Reviewing an antibody Fv against holo-[acyl-carrier-protein] synthase

The starting design is an antibody Fv that sits on a mostly helical patch of holo-[acyl-carrier-protein] synthase from Synergistales. All structures and binding outcomes here are computed, and none comes from an experiment.

Target: MVLGIGVDLCDIARMRNAVARDGFAARVFSDGEIKYAEGKSDSAAHYAAAFAAKEALAKAGGWGLGSMGLDSCEVVRTERGPRFDFSEKFRLRLDSEGIKNVFLSISHESGMAVAMVVLEG

Starting design: VH: QVQLVQSGAEVKKPGSSVKVSCKASGGNFDDFEISWVRQAPGQGLEYLGYILILFIKTNYNEKFKGRVTITADKSTSTAYMELSSLRSEDTAVYYCARIDVFAPDPDNALDVWGQGTMVTVSS VL: DVVMTQSPLSLPVTLGQPASISCRSSQSLLNKHGDSLLNWFQQRPGQSPRRLIYKASNRASGVPDRFSGSGSGTDFTLKISRVEAEDVGVYYCMQSLRYPLTFGQGTKLEIK

Structure prediction before any mutation:
Amino acid sequence: MVLGIGVDLCDIARMRNAVARDGFAARVFSDGEIKYAEGKSDSAAHYAAAFAAKEALAKAGGWGLGSMGLDSCEVVRTERGPRFDFSEKFRLRLDSEGIKNVFLSISHESGMAVAMVVLEG
Amino acid sequence: QVQLVQSGAEVKKPGSSVKVSCKASGGNFDDFEISWVRQAPGQGLEYLGYILILFIKTNYNEKFKGRVTITADKSTSTAYMELSSLRSEDTAVYYCARIDVFAPDPDNALDVWGQGTMVTVSS
Amino acid sequence: DVVMTQSPLSLPVTLGQPASISCRSSQSLLNKHGDSLLNWFQQRPGQSPRRLIYKASNRASGVPDRFSGSGSGTDFTLKISRVEAEDVGVYYCMQSLRYPLTFGQGTKLEIK
């Protein structure tokens, strides 16, 4: 049963401005997310995608980013595409809300990154 | 044009708390990092901490950690700073100031300041 | 914490003459892009601080061109080419490379 859906759009040029600011990326993204994005030719597009994914997750659960916490999830890349890696604490929260599966899809084109999250119980 | 308007002056007794508000108009509040800075009478400027609004992420100057709490309400575009266990040496003007973290020429400078809120702590 | 040290702390100046204020940091303020994250603020009597200079030498919008900043790394200078009556106030340097943000002690500029 679908328990929630979240979609978020992130402007890549805005994210490029933000991550150019000293300390911003380290305060917002995990080391793994930073390493992945900085390994790409357009790092801002990948930062924007990770941000959109975190926002989409918060929307899908009806959470604010503040109450969810930035360290609750990391966007990781797998052979089957992007996925979330959750902290143990946040996994327990998902379980308590009856959320069995979290699906993530990311795309970017024409200056925008988009992420969609589906929560399944 | 971004403006920051702070709440009015307060007189408090030692041991109590004060909560100062900072309402933003203009710009996109979610894009702001709001910092709090104080100035005791005749003294220099002292940094208290910040809140990064988009993520509701705070950081406090260690000198004030445990006594200062910074929060925000996105629906009213308002940041708050609460200082507890007040002492006479907390008598100061308290300022909020912001950075737009998405600005095209990114810097870490405090480019817009509120008008200041006088907090007087006396018996 | 990064310690910011200003000199002089008091600066009486004759109207129309130049003024110079120095600021030194206990650590380099250079970021990974080669910019020095050193800022200058003006506080007129009874007012909140106003940004004059950011990244050591960039003039903020609306700031007269008689104000200029220079320096890199640890040593910085604010210059006023010709002091006007409206320039009276206290001037602060601030580093913005590392939290907590830290300020110099202030330099009080007065007209003789």

Binder residues are marked HC (heavy chain) or LC (light chain) and numbered sequentially along each chain; unmarked residues belong to the target. HC Phe55 in CDR-H2 rests in a hydrophobic patch around target Phe24 and Phe51. CDR-H3 lies along the stretch from Arg14 to Phe24, and CDR-L1 meets Ala20 and Asp22. HC Asp31 and HC Glu33 pair with target arginines.

The first mutant, HC p.Glu33Asp, shortens a CDR-H1 acid that forms salt bridges with Arg21 and Arg27. Its modelled grip on the target loosens relative to the parent, the best design so far. The aspartate keeps only Arg27, suggesting that it lacks the reach for both, and a new hydrogen bond from LC Tyr99 to Arg27 apparently does not compensate.

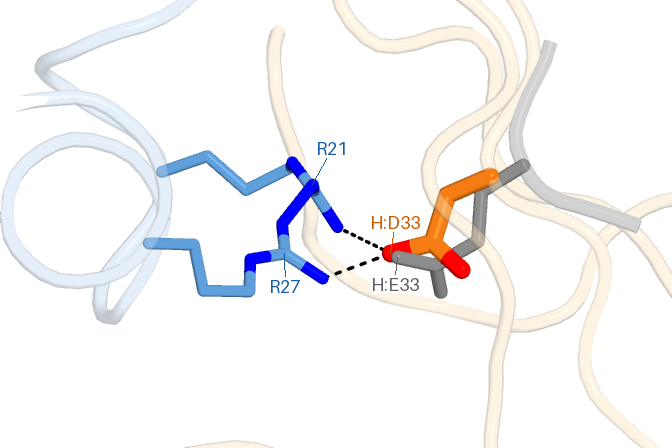
HC p.Glu33Asp beside Arg21 and Arg27, with the old side chain gray, the new one orange and target residues blue. Throughout, dashed lines are the polar contacts of just the one model drawn; the description keeps to bonds found in a majority of the models.

HC p.Ile99Thr replaces a CDR-H3 side chain that leans on Arg21. It is predicted to leave binding about the same, and the parent stays. Threonine only grazes Arg21, while LC Lys32 gains contact with Asp22, so the lost packing seems either minor or offset.

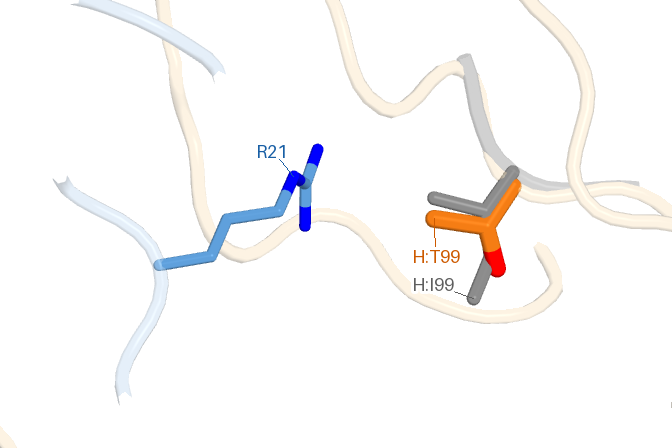
HC p.Ile99Thr beside target Arg21.

HC p.Asn108Thr changes a CDR-H3 residue that hydrogen-bonds to Arg21. Should the binder carry it, affinity is expected to fall. Threonine hardly reaches the arginine, and the missing bond is the likely cost.

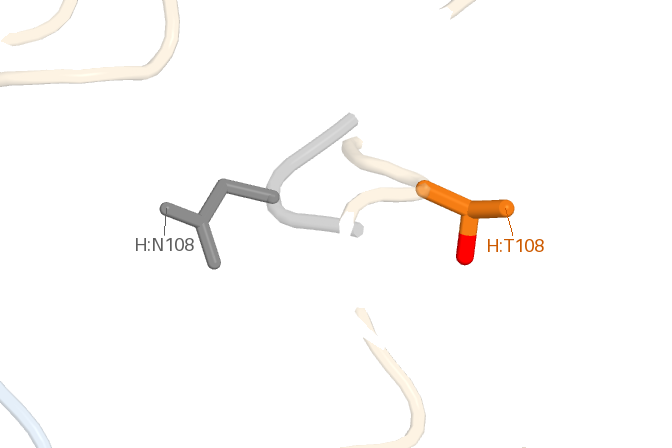
HC p.Asn108Thr, with the parent laid onto the new pose and no target residue near enough to draw.

HC p.Leu54Ile + p.Phe102Ile alters two loops. The leucine touches Phe51, while the phenylalanine lies against Arg14 and Ala18 and makes a backbone hydrogen bond to Asn17. The prediction is that the pair greatly reduces binding. Of these contacts only Ala18 is lost. The smaller side chain may cover the helix poorly, but the two changes cannot be separated here.

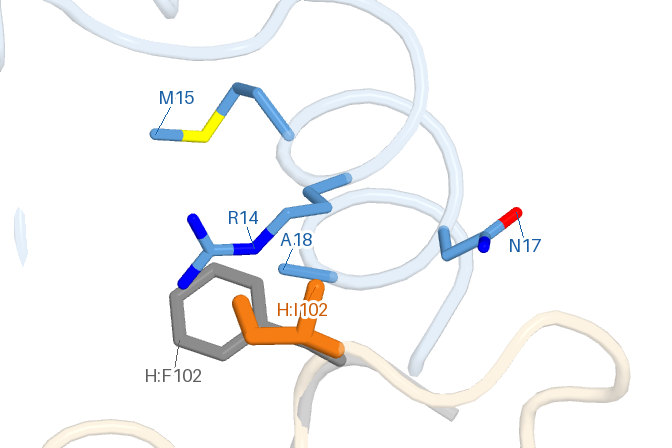
HC p.Phe102Ile with target Arg14, Met15, Asn17 and Ala18.

LC p.Leu37Glu replaces a CDR-L1 leucine resting against Asp22. Computed binding is far weaker. The mutant yields no reliable pose, so repulsion between the two acids is only a plausible explanation.

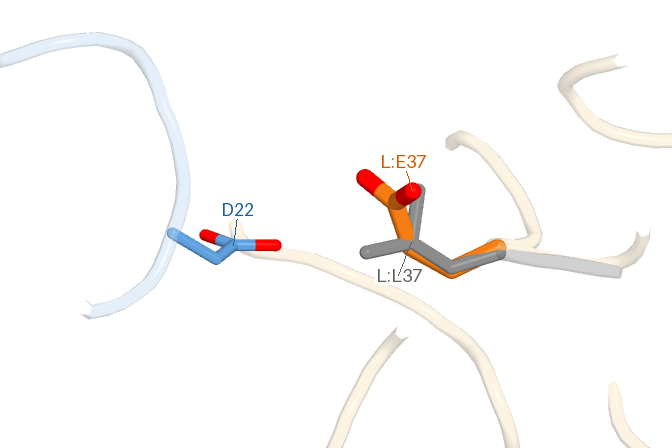
LC p.Leu37Glu laid onto the parent's pose, beside target Asp22.

LC p.Asn31His changes a residue that both touches and hydrogen-bonds to Asp22. Once it is in the sequence, predicted affinity is much lower. Histidine keeps the contact but loses the bond, and the pose shifts. The ring probably cannot match the amide's geometry.

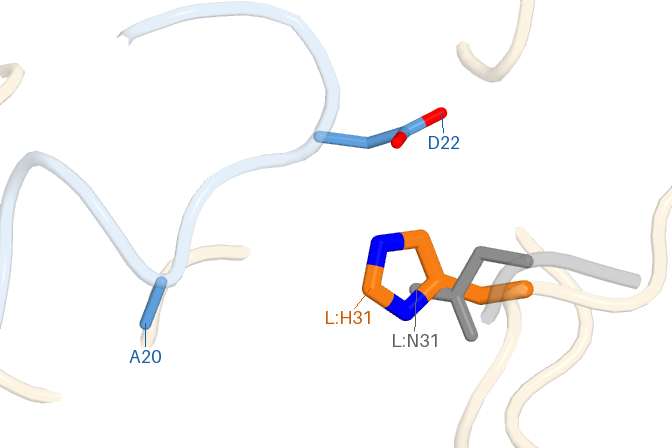
LC p.Asn31His with target Ala20 and Asp22.

HC p.Leu54His swaps the CDR-H2 leucine on Phe51 for a polar ring. The modelled grip tightens, and this mutant becomes the parent. Histidine still touches Phe51, so the contacts alone do not explain the gain. A polar side chain may suit a site with target Glu55 nearby.

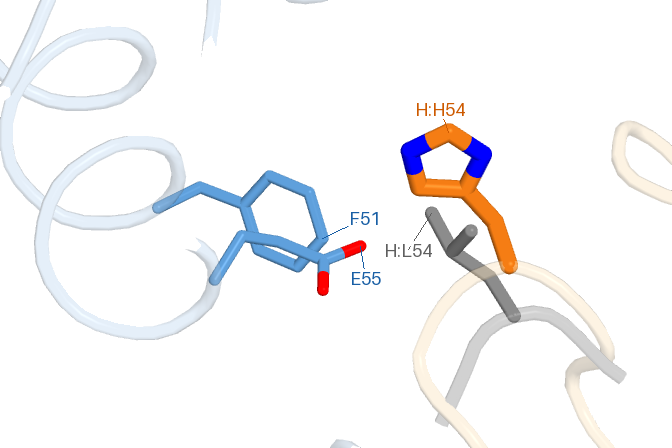
HC p.Leu54His with target Phe51 and Glu55.

HC p.Phe102Leu replaces the residue that covers Arg14 and Ala18 and bonds through its backbone to Asn17. Against the new parent, it is predicted to make a far poorer binder. Leucine retains only Arg14, and LC His33 loses its hydrogen bond to the Ala20 backbone, although HC Lys57 now touches Arg27. This single change suggests that the aromatic ring seats CDR-H3 on the helix, consistent with the earlier isoleucine result.

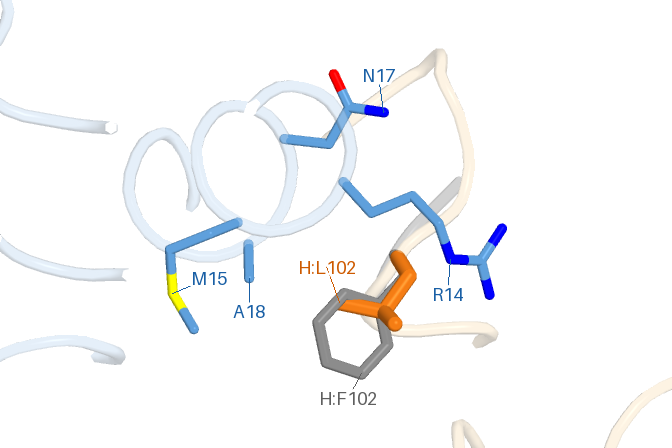
HC p.Phe102Leu with target Arg14, Met15, Asn17 and Ala18.

HC p.His54Ile + p.Pro106Ser replaces the histidine on Phe51 and a CDR-H3 proline lying against Ala20 and Arg21. With both, affinity is expected to fall sharply. Those contacts persist, serine adds a backbone hydrogen bond to Arg21, and HC Lys57 meets Arg27, so the contacts do not account for the drop. Lost loop rigidity or a poor fit of the β-branched isoleucine could be responsible.

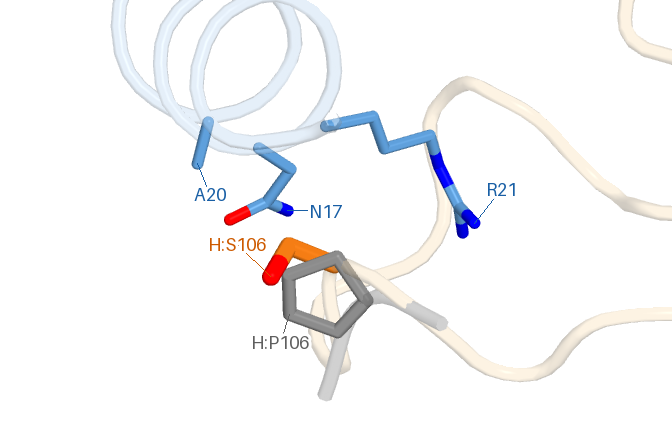
HC p.Pro106Ser with target Asn17, Ala20 and Arg21.

In the parent, HC Phe55 contacts Phe24, Val28, Phe51 and Leu70, and HC Val101 touches Phe24. HC p.Phe55Met + p.Val101Trp changes both, and is predicted to reduce binding. Methionine gives up Phe24 and picks up target Lys54 and Leu65. Tryptophan spreads over Arg21, Asp22, Phe24 and Arg27, and CDR-H3 gains backbone bonds to Arg21, while LC His33 loses its bond to Ala20. The added contacts may come at the expense of fit, though neither change is tested alone.

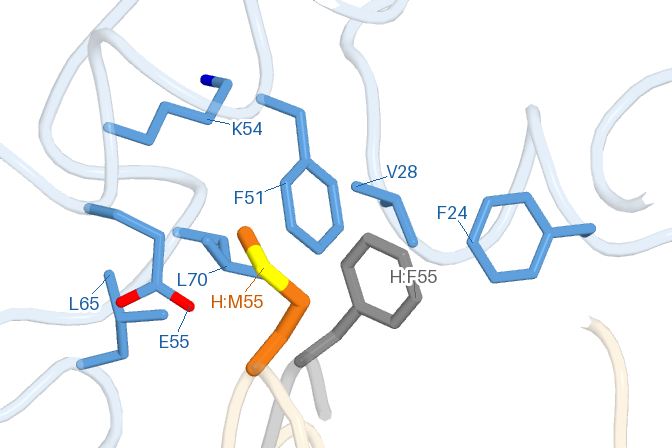
HC p.Phe55Met among target Phe24, Val28, Phe51, Lys54, Leu65 and Leu70.

HC p.His54Ile + p.Asn108Asp changes the histidine on Phe51 and an asparagine that, in this parent, only brushes Arg21. The computed result is much weaker binding. Isoleucine keeps Phe51 and aspartate forms a salt bridge with Arg21, but the pose shifts. Every mutant with HC Ile54 so far fares much worse, which makes it suspect, although it always comes with a second change.

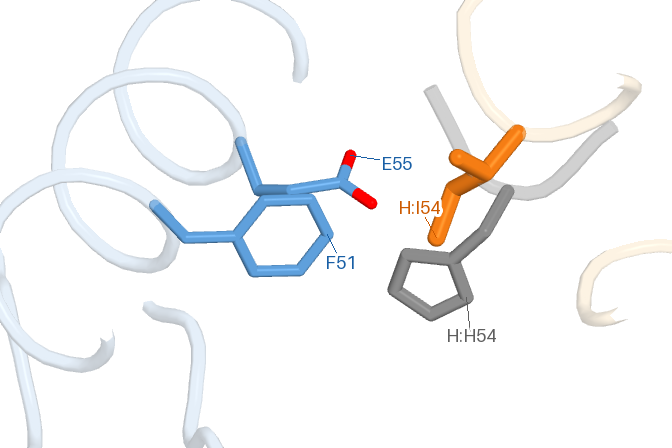
HC p.His54Ile with target Phe51 and Glu55.

HC p.Phe55Tyr + p.Pro104Val adds a hydroxyl to the ring in the hydrophobic patch and replaces a CDR-H3 proline that skims Asn17. With these in place, predicted affinity is far lower. Tyrosine trades Phe24 for Leu65, valine stays marginal, and the hydrogen bonds from HC Phe102 to Asn17 and LC His33 to Ala20 disappear. A hydroxyl in nonpolar surroundings or a loosened loop could each contribute.

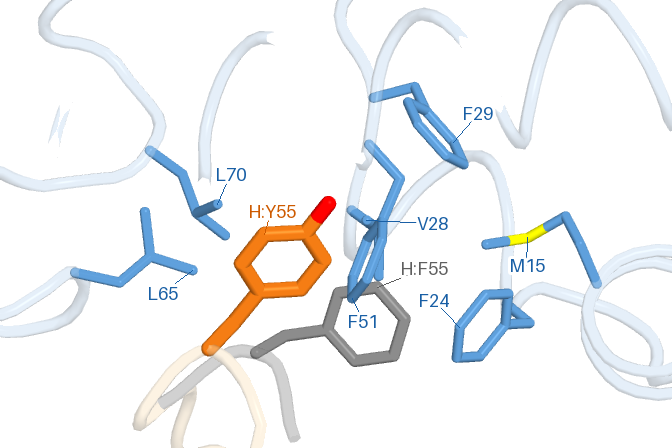
HC p.Phe55Tyr among target Met15, Phe24, Val28, Phe29, Phe51, Leu65 and Leu70.

HC p.His54Lys + p.Ile56Gly changes CDR-H2 residues that touch Phe51 and Gly66, respectively. The modelled grip tightens, and both changes pass into the parent. Lysine lies against Phe51, while glycine makes no lasting contact. Lysine may offer a nonpolar stem to the ring and a positive charge near Glu55, or glycine may relax the loop; neither can be credited alone.

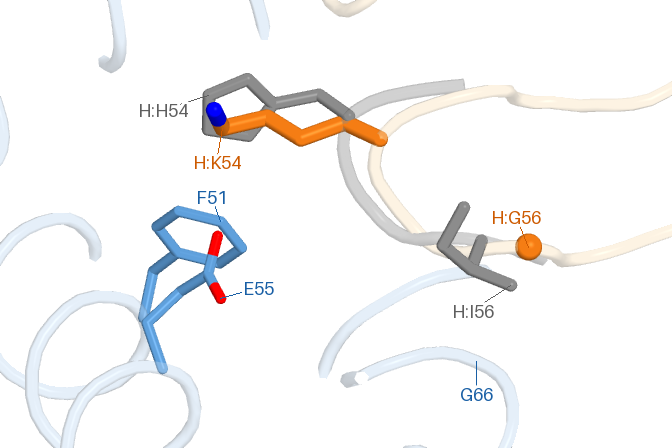
HC p.His54Lys + p.Ile56Gly with target Phe51, Glu55 and Gly66.

HC p.Ala103Gly removes the methyl from a CDR-H3 residue in faint contact with Asn17. It is predicted to make a better binder and is kept. Glycine forms a backbone hydrogen bond to Asn17, HC Val101 reaches Ala18, and HC Asp107 gains a salt bridge with Arg21. Added backbone freedom probably lets the loop settle. That appears to outweigh HC Lys54 approaching the like-charged Arg14, and the loss of packing by HC Pro106 on Asn17 and LC Asn31 on Asp22.

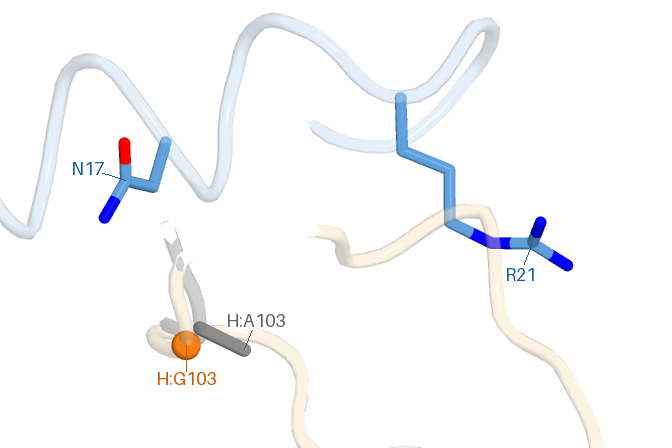
HC p.Ala103Gly with target Asn17 and Arg21.

The best design overall carries HC p.Leu54Lys + p.Ile56Gly + p.Ala103Gly. It is predicted to bind far better than the start, with a confidently modelled interface.

Final design: VH: QVQLVQSGAEVKKPGSSVKVSCKASGGNFDDFEISWVRQAPGQGLEYLGYILIKFGKTNYNEKFKGRVTITADKSTSTAYMELSSLRSEDTAVYYCARIDVFGPDPDNALDVWGQGTMVTVSS VL: DVVMTQSPLSLPVTLGQPASISCRSSQSLLNKHGDSLLNWFQQRPGQSPRRLIYKASNRASGVPDRFSGSGSGTDFTLKISRVEAEDVGVYYCMQSLRYPLTFGQGTKLEIK

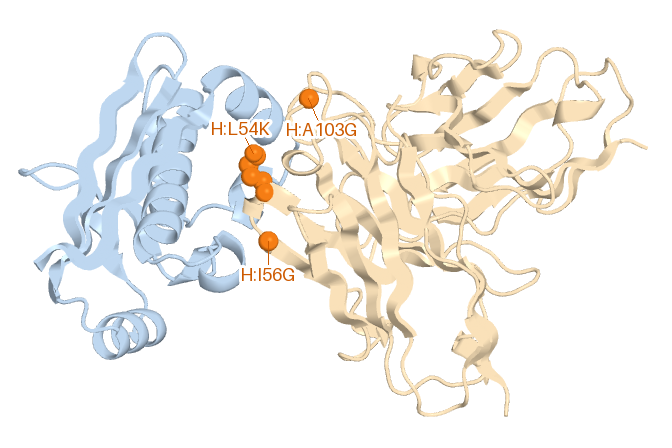
The final complex, with the target pale blue, the binder pale orange and side chains that differ from the start as orange spheres.

The predictions favor two phenylalanine anchors: HC Phe102 over Arg14, Met15 and Ala18 and, on evidence from paired changes only, HC Phe55 among Phe24, Val28, Phe51 and Leu70. Around them, acids meet the target's arginines, with HC Asp31 at Arg14, HC Glu33 at Arg27 and HC Asp107 at Arg21, while HC Tyr50 and LC Tyr99 add hydrogen bonds to Arg27. They also favor glycine at HC 103 and a polar residue able to lie on Phe51 at HC 54, either histidine or, better, lysine together with HC Gly56.

They disfavor an acid at LC 37 near Asp22, histidine at LC 31, a shorter acid at HC 33, threonine at HC 108 and aliphatic replacements for HC Phe102. HC Ile54, HC Trp101 and removal of the CDR-H3 prolines warrant caution, though none is tested alone. Extra contacts by themselves are no assurance of better predicted binding to this target.